A nanobody against a thioredoxin-like protein from Chitinophagaceae

The starting design is a nanobody of 118 residues, set against a helix and a nearby stretch of strand and loop on its target, a thioredoxin-like fold domain-containing protein from Chitinophagaceae. Every structure and binding effect here comes from computation, not from measurement.

The target sequence: MSFAELDWQMTKEKKYVVVYIRSKHCTYCLMQEAQLRKNSHLKLRLERDFYFVEGKAEEDSVIVFDHTAYGNPDPQNPRQVNDFVTVYGKDKEGMVGYPLWLYFDKNYRLLLRFYGLMPPENILKILDRISAVSGEQ

The starting nanobody, numbered sequentially and not by an antibody scheme: QVQLQESGGGLVQAGGSLRLSCAGSGRTSGIDPMAWFRQAPGKEREFVSSIYFLLGVAVYRDSVKGRFTIARDNAANAVYLQMNSLKPEDTAVYYCAAADVRERRQYWGQGTQVTVSS

Predicted starting complex, target first:
């Protein structure tokens, strides 16, 4: 789903949120997206049990997330990322890797951040741990 | 309690334009955002556009970006959807929706039919 669809769904039913961000010309992103298409169990888990949001780092459109609007501060620069990535995607050294994986709780609090290609098995383990903590079933 | 009433639907040829209106009545304080959704026969209801009054921004589904514009009438607590360059795939029932985030409630209109012929 999109960020706009996420915001609307959260007004109805709060769920944990998984955000996947790709960048332009990202080979690992292409590999990751191929792995997601092949793994129907993972896709079902992401789409049924969570809100799964897919986006791009260079998004020129406004992103609304947690009652906050995130724009692209310089859309004329093709390397400029949306402020959502600046706020949630940077490590302590100010670096971002792609694909960017973000995990949020029901209150939009960031739980986990990972960079790079994630094997589907590792994604499933993360989803299982989150599910165990959030509801204890 | 908020009541929403859509208007402006109809039959139009491909490439044409329509303007949908949604008027809110009742207890409308605290309503933000307002949105348009659509549902084609045999398909799930899908997001079209939202407008955020406090933030002062609008967001769009990718397939309508650049063709559709959502706008607010500040005096009337109403929203419009200007739909240009319409395509047969835009054929659907269009629903107005509103959220009260503090009460965690959603309000929905009854829908207005939009039919785009080729």
């Amino acid at each position: 789903m999109s960020f706009a669809e996420l915001d609307w769904q959260m007004t109805k039913e709060k769920k944990y949120v998984v955000v996947y961000i790709r960048s332009k010309h990202c080979t690992y992103c292409l590999m990751q997206e191929a792995q997601l298409r092949k793994n129907s169990h993972l896709k079902l888990r992401l789409e049924r049990d969570f809100y799964f949001v897919e986006g791009k780092a260079e998004e020129d459109s406004v992103i609304v997330f947690d009652h906050t609007a995130y724009g692209n501060p310089d859309p004329q620069n093709p390397r400029q990322v949306n402020d959502f990535v600046t706020v949630y995607g940077k490590d302590k050294e100010g670096m971002v890797g792609y694909p960017l994986w973000l995990y949020f709780d029901k209150n939009y609090r960031l739980l986990l951040r990972f960079y790079g290609l994630m094997p589907p098995e590792n994604i499933l383990k993360i989803l299982d741990r989150i599910s165990a903590v959030s509801g204890e079933q | 309690q908020v009541q929403l009433q859509e208007s402006g639907g109809g039959l139009v040829q491909a490439g044409g334009s329509l303007r949908l209106s949604c008027a809110g009545s009742g207890r409308t304080s605290g309503i933000d955002p307002m949105a348009w959704f659509r549902q084609a026969p045999g398909k799930e209801r899908e997001f079209v556009s939202s407008i955020y009054f406090l933030l002062g921004v609008a967001v769009y589904r990718d397939s309508v970006k650049g063709r559709f514009t959502i706008a607010r009438d500040n005096a009337a607590n109403a929203v419009y959807l200007q739909m240009n360059s319409l395509k047969p795939e835009d054929t659907a029932v269009y629903y107005c929706a509103a959220a009260d985030v503090r009460e965690r409630r959603q309000y929905w209109g009854q829908g207005t039919q939009v039919t785009v012929s080729s």

The target's helical W8 is surrounded by the binder's P33 and A35 in CDR1, A97, A99 and Q106 in CDR3, and framework residues F37 and W108. In CDR2, Y52 hydrogen-bonds to the target's D7, while L55, V57 and neighbouring V59 cover a patch formed by the target's V62, V64, H67, T68 and A69. From the framework, F47 meets the target's A4, and K65 forms a salt bridge with its E59 and a hydrogen bond with its S61. Each mutant is compared with the working design, the best so far, and all substitutions are in the binder.

1. What happens when CDR2 receives V57→F and V59→M? Computed binding goes down sharply. Both valines lay against the target's V62, and V57 also reached its A69. The mutant cannot be placed reliably, so its contacts are unknown. Longer side chains may crowd this patch, though the blame cannot be divided between them.

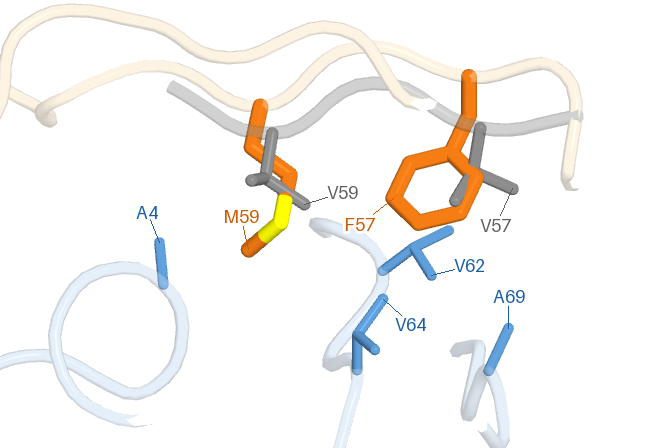
V57→F and V59→M near the target's A4, V62, V64 and A69, with old side chains in gray, new ones in orange and target residues in blue. These views use one predicted model apiece and draw its polar contacts as dashes; the text goes by what most predictions agree on, which may be fewer bonds.

2. How does V57→Y fare together with A99→V in CDR3? By the model, this mutant is far less likely to bind, and again no dependable pose emerges. A ring replaces the valine beside the target's V62 and A69, and a branched side chain replaces the methyl group against its W8 and T11. Either could be too bulky, and the starting design stays.

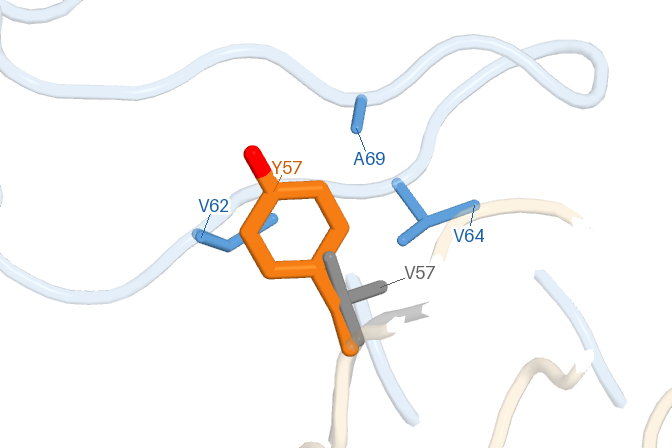
V57→Y beside the target's V62, V64 and A69.

3. And L55→Y alone, in CDR2? Computed binding falls a long way. The leucine touched the target's V64, H67 and T68. The tyrosine keeps V64 and T68, adds A69 and hydrogen-bonds to the backbone of H67, while the binder's V57 loses A69. Elsewhere, the binder's F47 and R104 gain the target's E5 and K14, respectively. These contacts do not explain the drop, and they show that a busier interface need not be a better one.

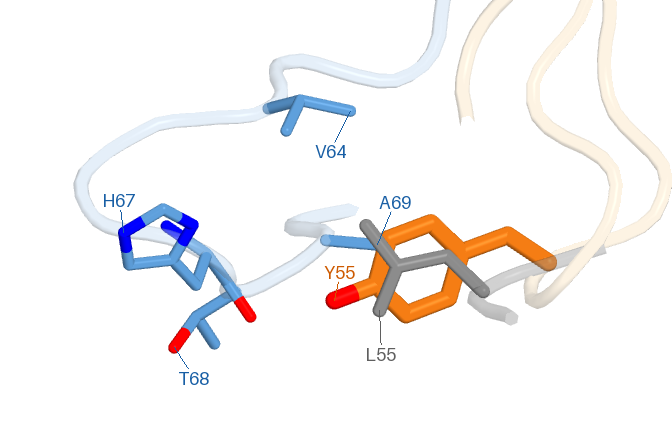
L55→Y among the target's V64, H67, T68 and A69.

4. What comes of V101→S with E103→R in CDR3? The mutant is more likely to bind, by the model, and becomes the working design. V101 only grazed the target's T11 and H67, and neither the new serine nor the old glutamate holds a steady contact. R103, however, lies against the target's D7, T11 and H67, forming a salt bridge with D7 and a hydrogen bond with H67. The binder's F47 gains the target's E5, A99 loses its T11, and Q106 trades a hydrogen bond to T11 for packing. Swapping a negative charge for a positive one near an aspartate plausibly helps, but the serine's share is not isolated.

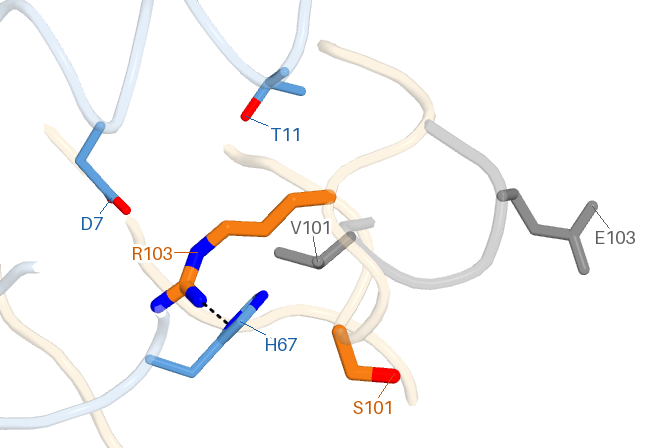
V101→S and E103→R near the target's D7, T11 and H67, with the old binder laid onto the new pose.

5. Suppose CDR3 now takes R103→Q and Q106→E? Computed binding goes down steeply. The neutral Q103 keeps none of the arginine's contacts. Q106 hydrogen-bonded to the backbone of the target's W8 and rested against W8, T11 and K12. E106 has a hydrogen bond to W8 and a salt bridge to K12, but packs only against K12. The binder's K65 gains a salt bridge to the target's D60, while the binder's acidic D62 nears the target's acidic E59. The new charge pairs apparently cannot make up for what is lost, and both substitutions are dropped.

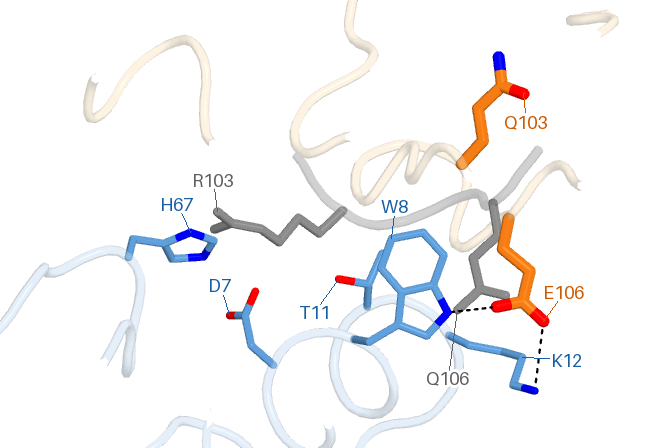
R103→Q and Q106→E with the target's D7, W8, T11, K12 and H67.

6. What about L55→Y paired with R105→Y in CDR3? The model finds this mutant much less likely to bind and gives it no trustworthy placement. In the working design, L55 touches the target's V64 and H67, and R105 merely brushes its T11. Tyrosine at 55 was already costly in the starting design, so it may account for the result, leaving the effect at 105 unknown.

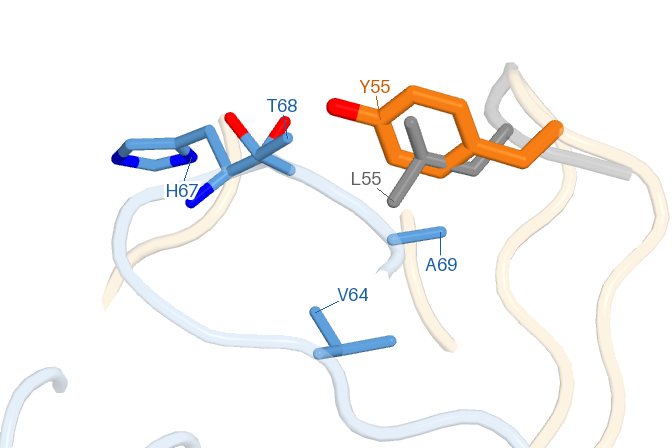
L55→Y near the target's V64, H67, T68 and A69, with the mutant laid onto the earlier design's pose.

7. Where do A97→E and R103→K, both in CDR3, lead? To a large fall in computed binding, with the pose left uncertain. A97 sat against the target's W8, where a glutamate would bring bulk and charge to a largely nonpolar cluster. Lysine keeps the charge at 103 but lacks the flat, hydrogen-bonding head with which arginine met the target's D7, T11 and H67. Either substitution could contribute.

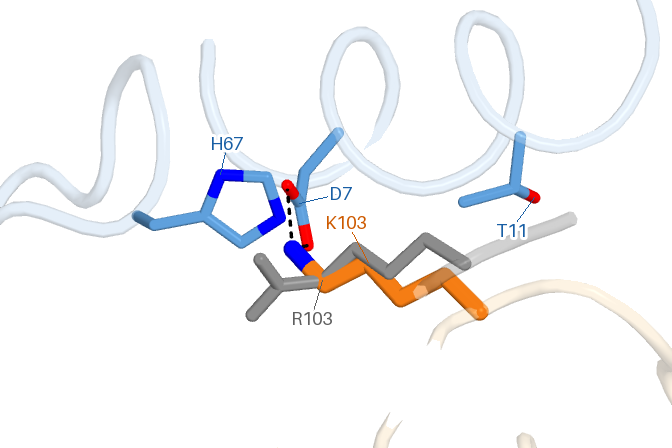
R103→K near the target's D7, T11 and H67.

8. What does CDR2 make of L55→V with V57→G? This mutant is far less likely to bind, by the model. V55 keeps the target's V64 and picks up A69 but gives up H67. G57, with no side chain, lets go of the target's V62 and A69. The binder's R103 also loses its salt bridge to D7 and its packing against T11 and H67. Trimming both residues probably leaves the patch poorly covered, and glycine may loosen the loop.

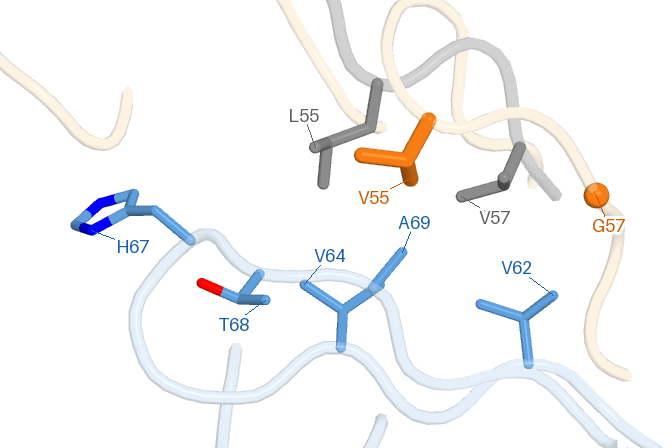
L55→V and V57→G over the target's V62, V64, H67, T68 and A69.

9. How does the model take L55→F with R103→K? Computed binding goes down. F55 keeps the target's V64 and H67 and extends to T68 and A69, while the binder's V57 loses A69, as it did beside tyrosine. K103 makes no lasting contact, so its charge alone does not preserve the arginine's hold on D7, T11 and H67. The cost could come from either position, and the working design stands.

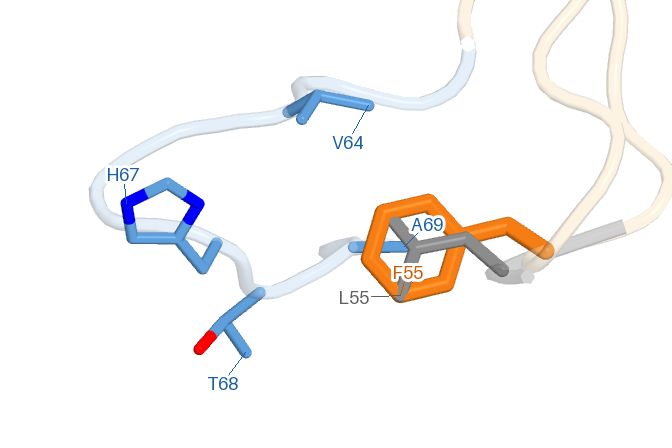
L55→F against the target's V64, H67, T68 and A69.

10. What follows from Y52→V in CDR2 with A97→E? The model makes binding much less likely and settles on no reliable arrangement. Y52 lay against the target's D7 and V64 and hydrogen-bonded to D7, a bond that a valine side chain cannot make. A97→E again puts an acid where a methyl group met the target's W8. Both mutants carrying it fare badly, but neither tests it alone.

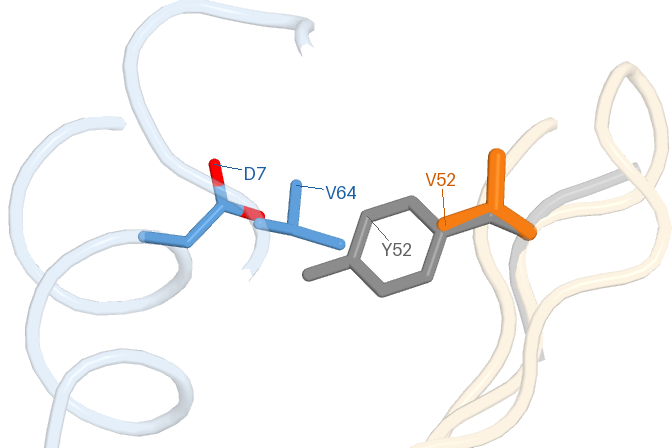
Y52→V near the target's D7 and V64, with the mutant laid onto the earlier design's pose.

11. And V57→Y by itself? Computed binding drops heavily. The tyrosine touches the target's V62 and A69, just as the valine did, so the contacts offer no explanation. This time the loss belongs to position 57 alone. Since the phenylalanine and glycine mutants also did poorly, albeit with other substitutions present, a compact, branched side chain may suit this position best.

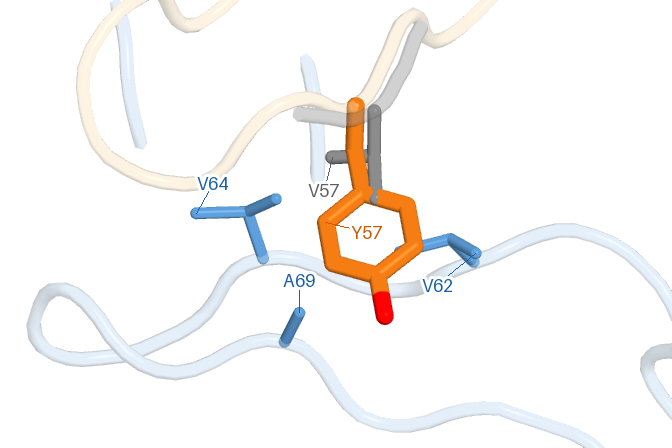
V57→Y with the target's V62, V64 and A69.

12. What if CDR2 carries Y52→E and L55→F? By the model, the mutant is far less likely to bind, and its position on the target is unresolved. Glutamate removes the ring that met the target's D7 and V64 and would set a negative charge beside D7. Phenylalanine enlarges the residue against the target's V64 and H67. L55→F accompanied a milder loss earlier, which casts suspicion on the glutamate without proving it responsible.

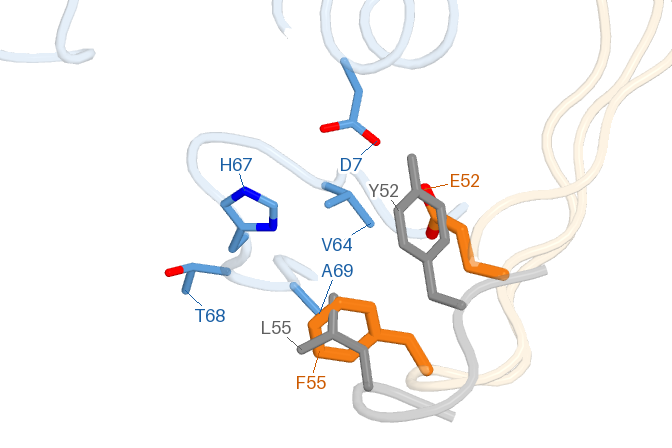
Y52→E and L55→F near the target's D7, V64, H67, T68 and A69.

13. What does A98→Y do in CDR3? It sends computed binding far down. The alanine hardly reached the target's W8, and the tyrosine does no more. The binder's A99 regains the target's T11, but R103 loses its salt bridge to D7 and its packing against T11 and H67. The ring seems to disturb CDR3 while adding nothing of its own to the interface.

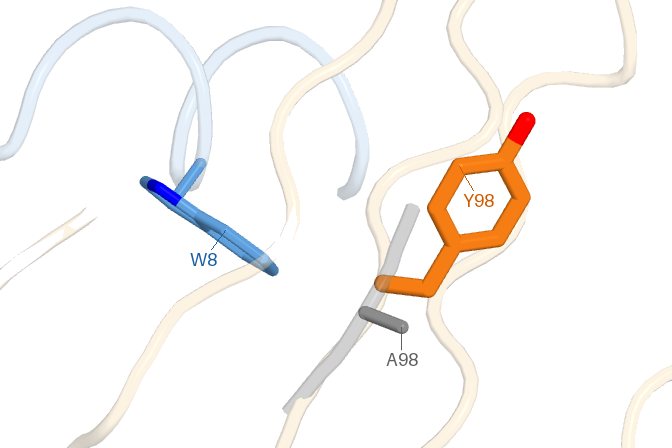
A98→Y beside the target's W8.

14. How about P33→I in CDR1? Computed binding goes up, and this mutant becomes the working design. The proline touched the target's W8, whereas the isoleucine reaches both W8 and H67, plausibly linking the helix site to the patch under CDR2. The binder's Y52 also gains H67, and its V59 gains the target's V64. The gain comes even though V57 loses A69, the binder's D62 approaches the like-charged E59 of the target, and R103 gives up T11 and the salt bridge to D7. That bridge is evidently not essential to a favorable prediction.

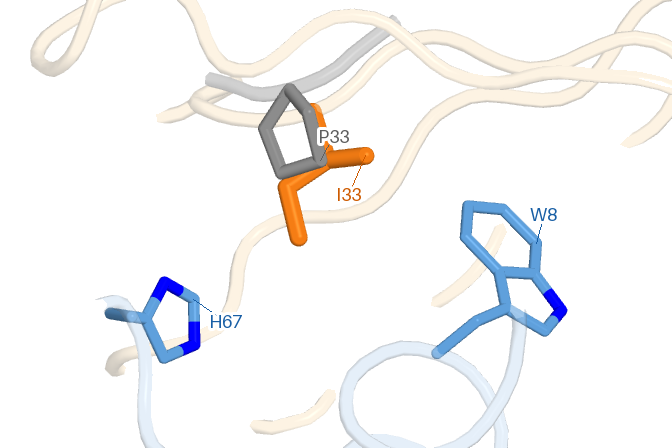
P33→I with the target's W8 and H67.

15. What is the effect of Y52→H? The mutant is less likely to bind, by the model. Histidine keeps the hydrogen bond to the target's D7 and the contact with V64, but loses tyrosine's packing against D7 and H67. The binder's I33 also loses H67 and its V59 loses V64, though R104 gains packing against the target's K12 and Q106 a hydrogen bond to T11. The larger ring appears to matter beyond its hydrogen bond, and tyrosine stays.

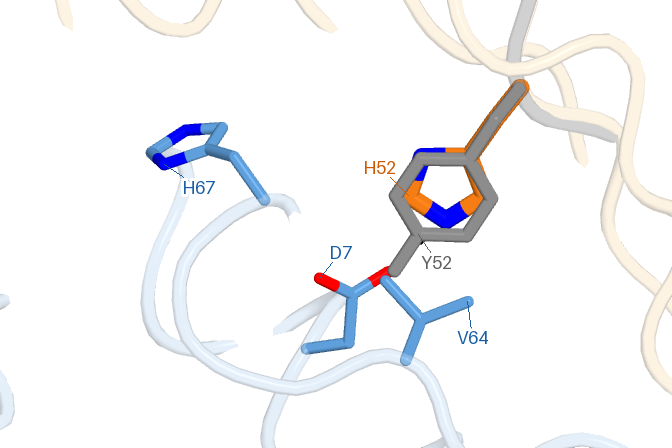
Y52→H next to the target's D7, V64 and H67.

16. And L55→I? Computed binding is about unchanged. Isoleucine holds the target's V64 but not H67, which the leucine also touched. An aliphatic side chain of the same size thus seems acceptable here, but with no gain the working design keeps leucine.

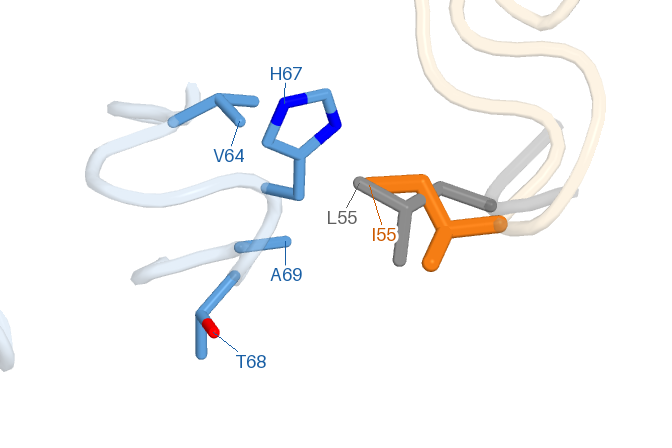
L55→I near the target's V64, H67, T68 and A69.

The best design overall is mutant 14, which carries P33→I, V101→S and E103→R. By the model it is far more likely to bind than the starting design, and its interface is predicted with confidence.

Its sequence: QVQLQESGGGLVQAGGSLRLSCAGSGRTSGIDIMAWFRQAPGKEREFVSSIYFLLGVAVYRDSVKGRFTIARDNAANAVYLQMNSLKPEDTAVYYCAAADSRRRRQYWGQGTQVTVSS

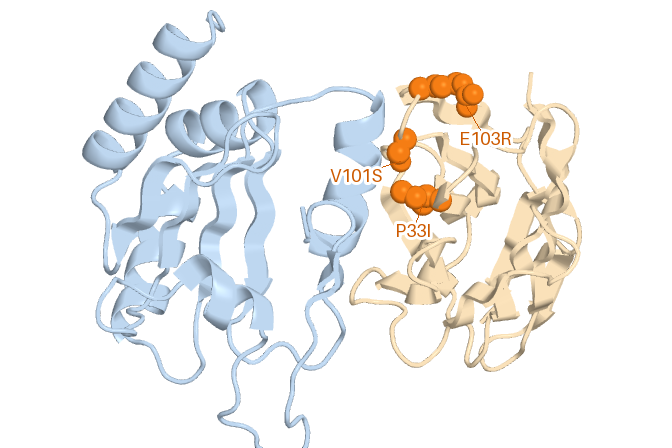
The final complex, with the target in pale blue, the binder in pale orange and the side chains that differ from the start as orange spheres.

What does this target want from a binder? The predictions favor a close, mostly nonpolar enclosure for its W8, made by the binder's I33, A35, F37, A97, A99, Q106 and W108. Isoleucine at 33 also reaches the target's H67, and Q106 hydrogen-bonds to the W8 backbone. At 52 they favor tyrosine, which bonds to the target's D7 while covering V64 and H67. The patch around the target's V62 and V64 suits modest aliphatic side chains: leucine or isoleucine at 55, and valine at 57 and 59.

Around the edge, the binder's F47 meets the target's A4 and E5, K65 pairs with its E59, and R104 bonds to its K12 backbone and rests against K14. Serine at 101 and arginine at 103 are favored as a pair, although the arginine's salt bridge does not survive in the final model.

The predictions weigh against tyrosine at 55, 57 or 98 and histidine at 52. Less certainly, because these came only in pairs, they disfavor acids at 52, 97 or 106, replacing R103, and trimming 55 and 57 together. Throughout, they seem to favor a side chain that fits its place over one that simply touches more of the target.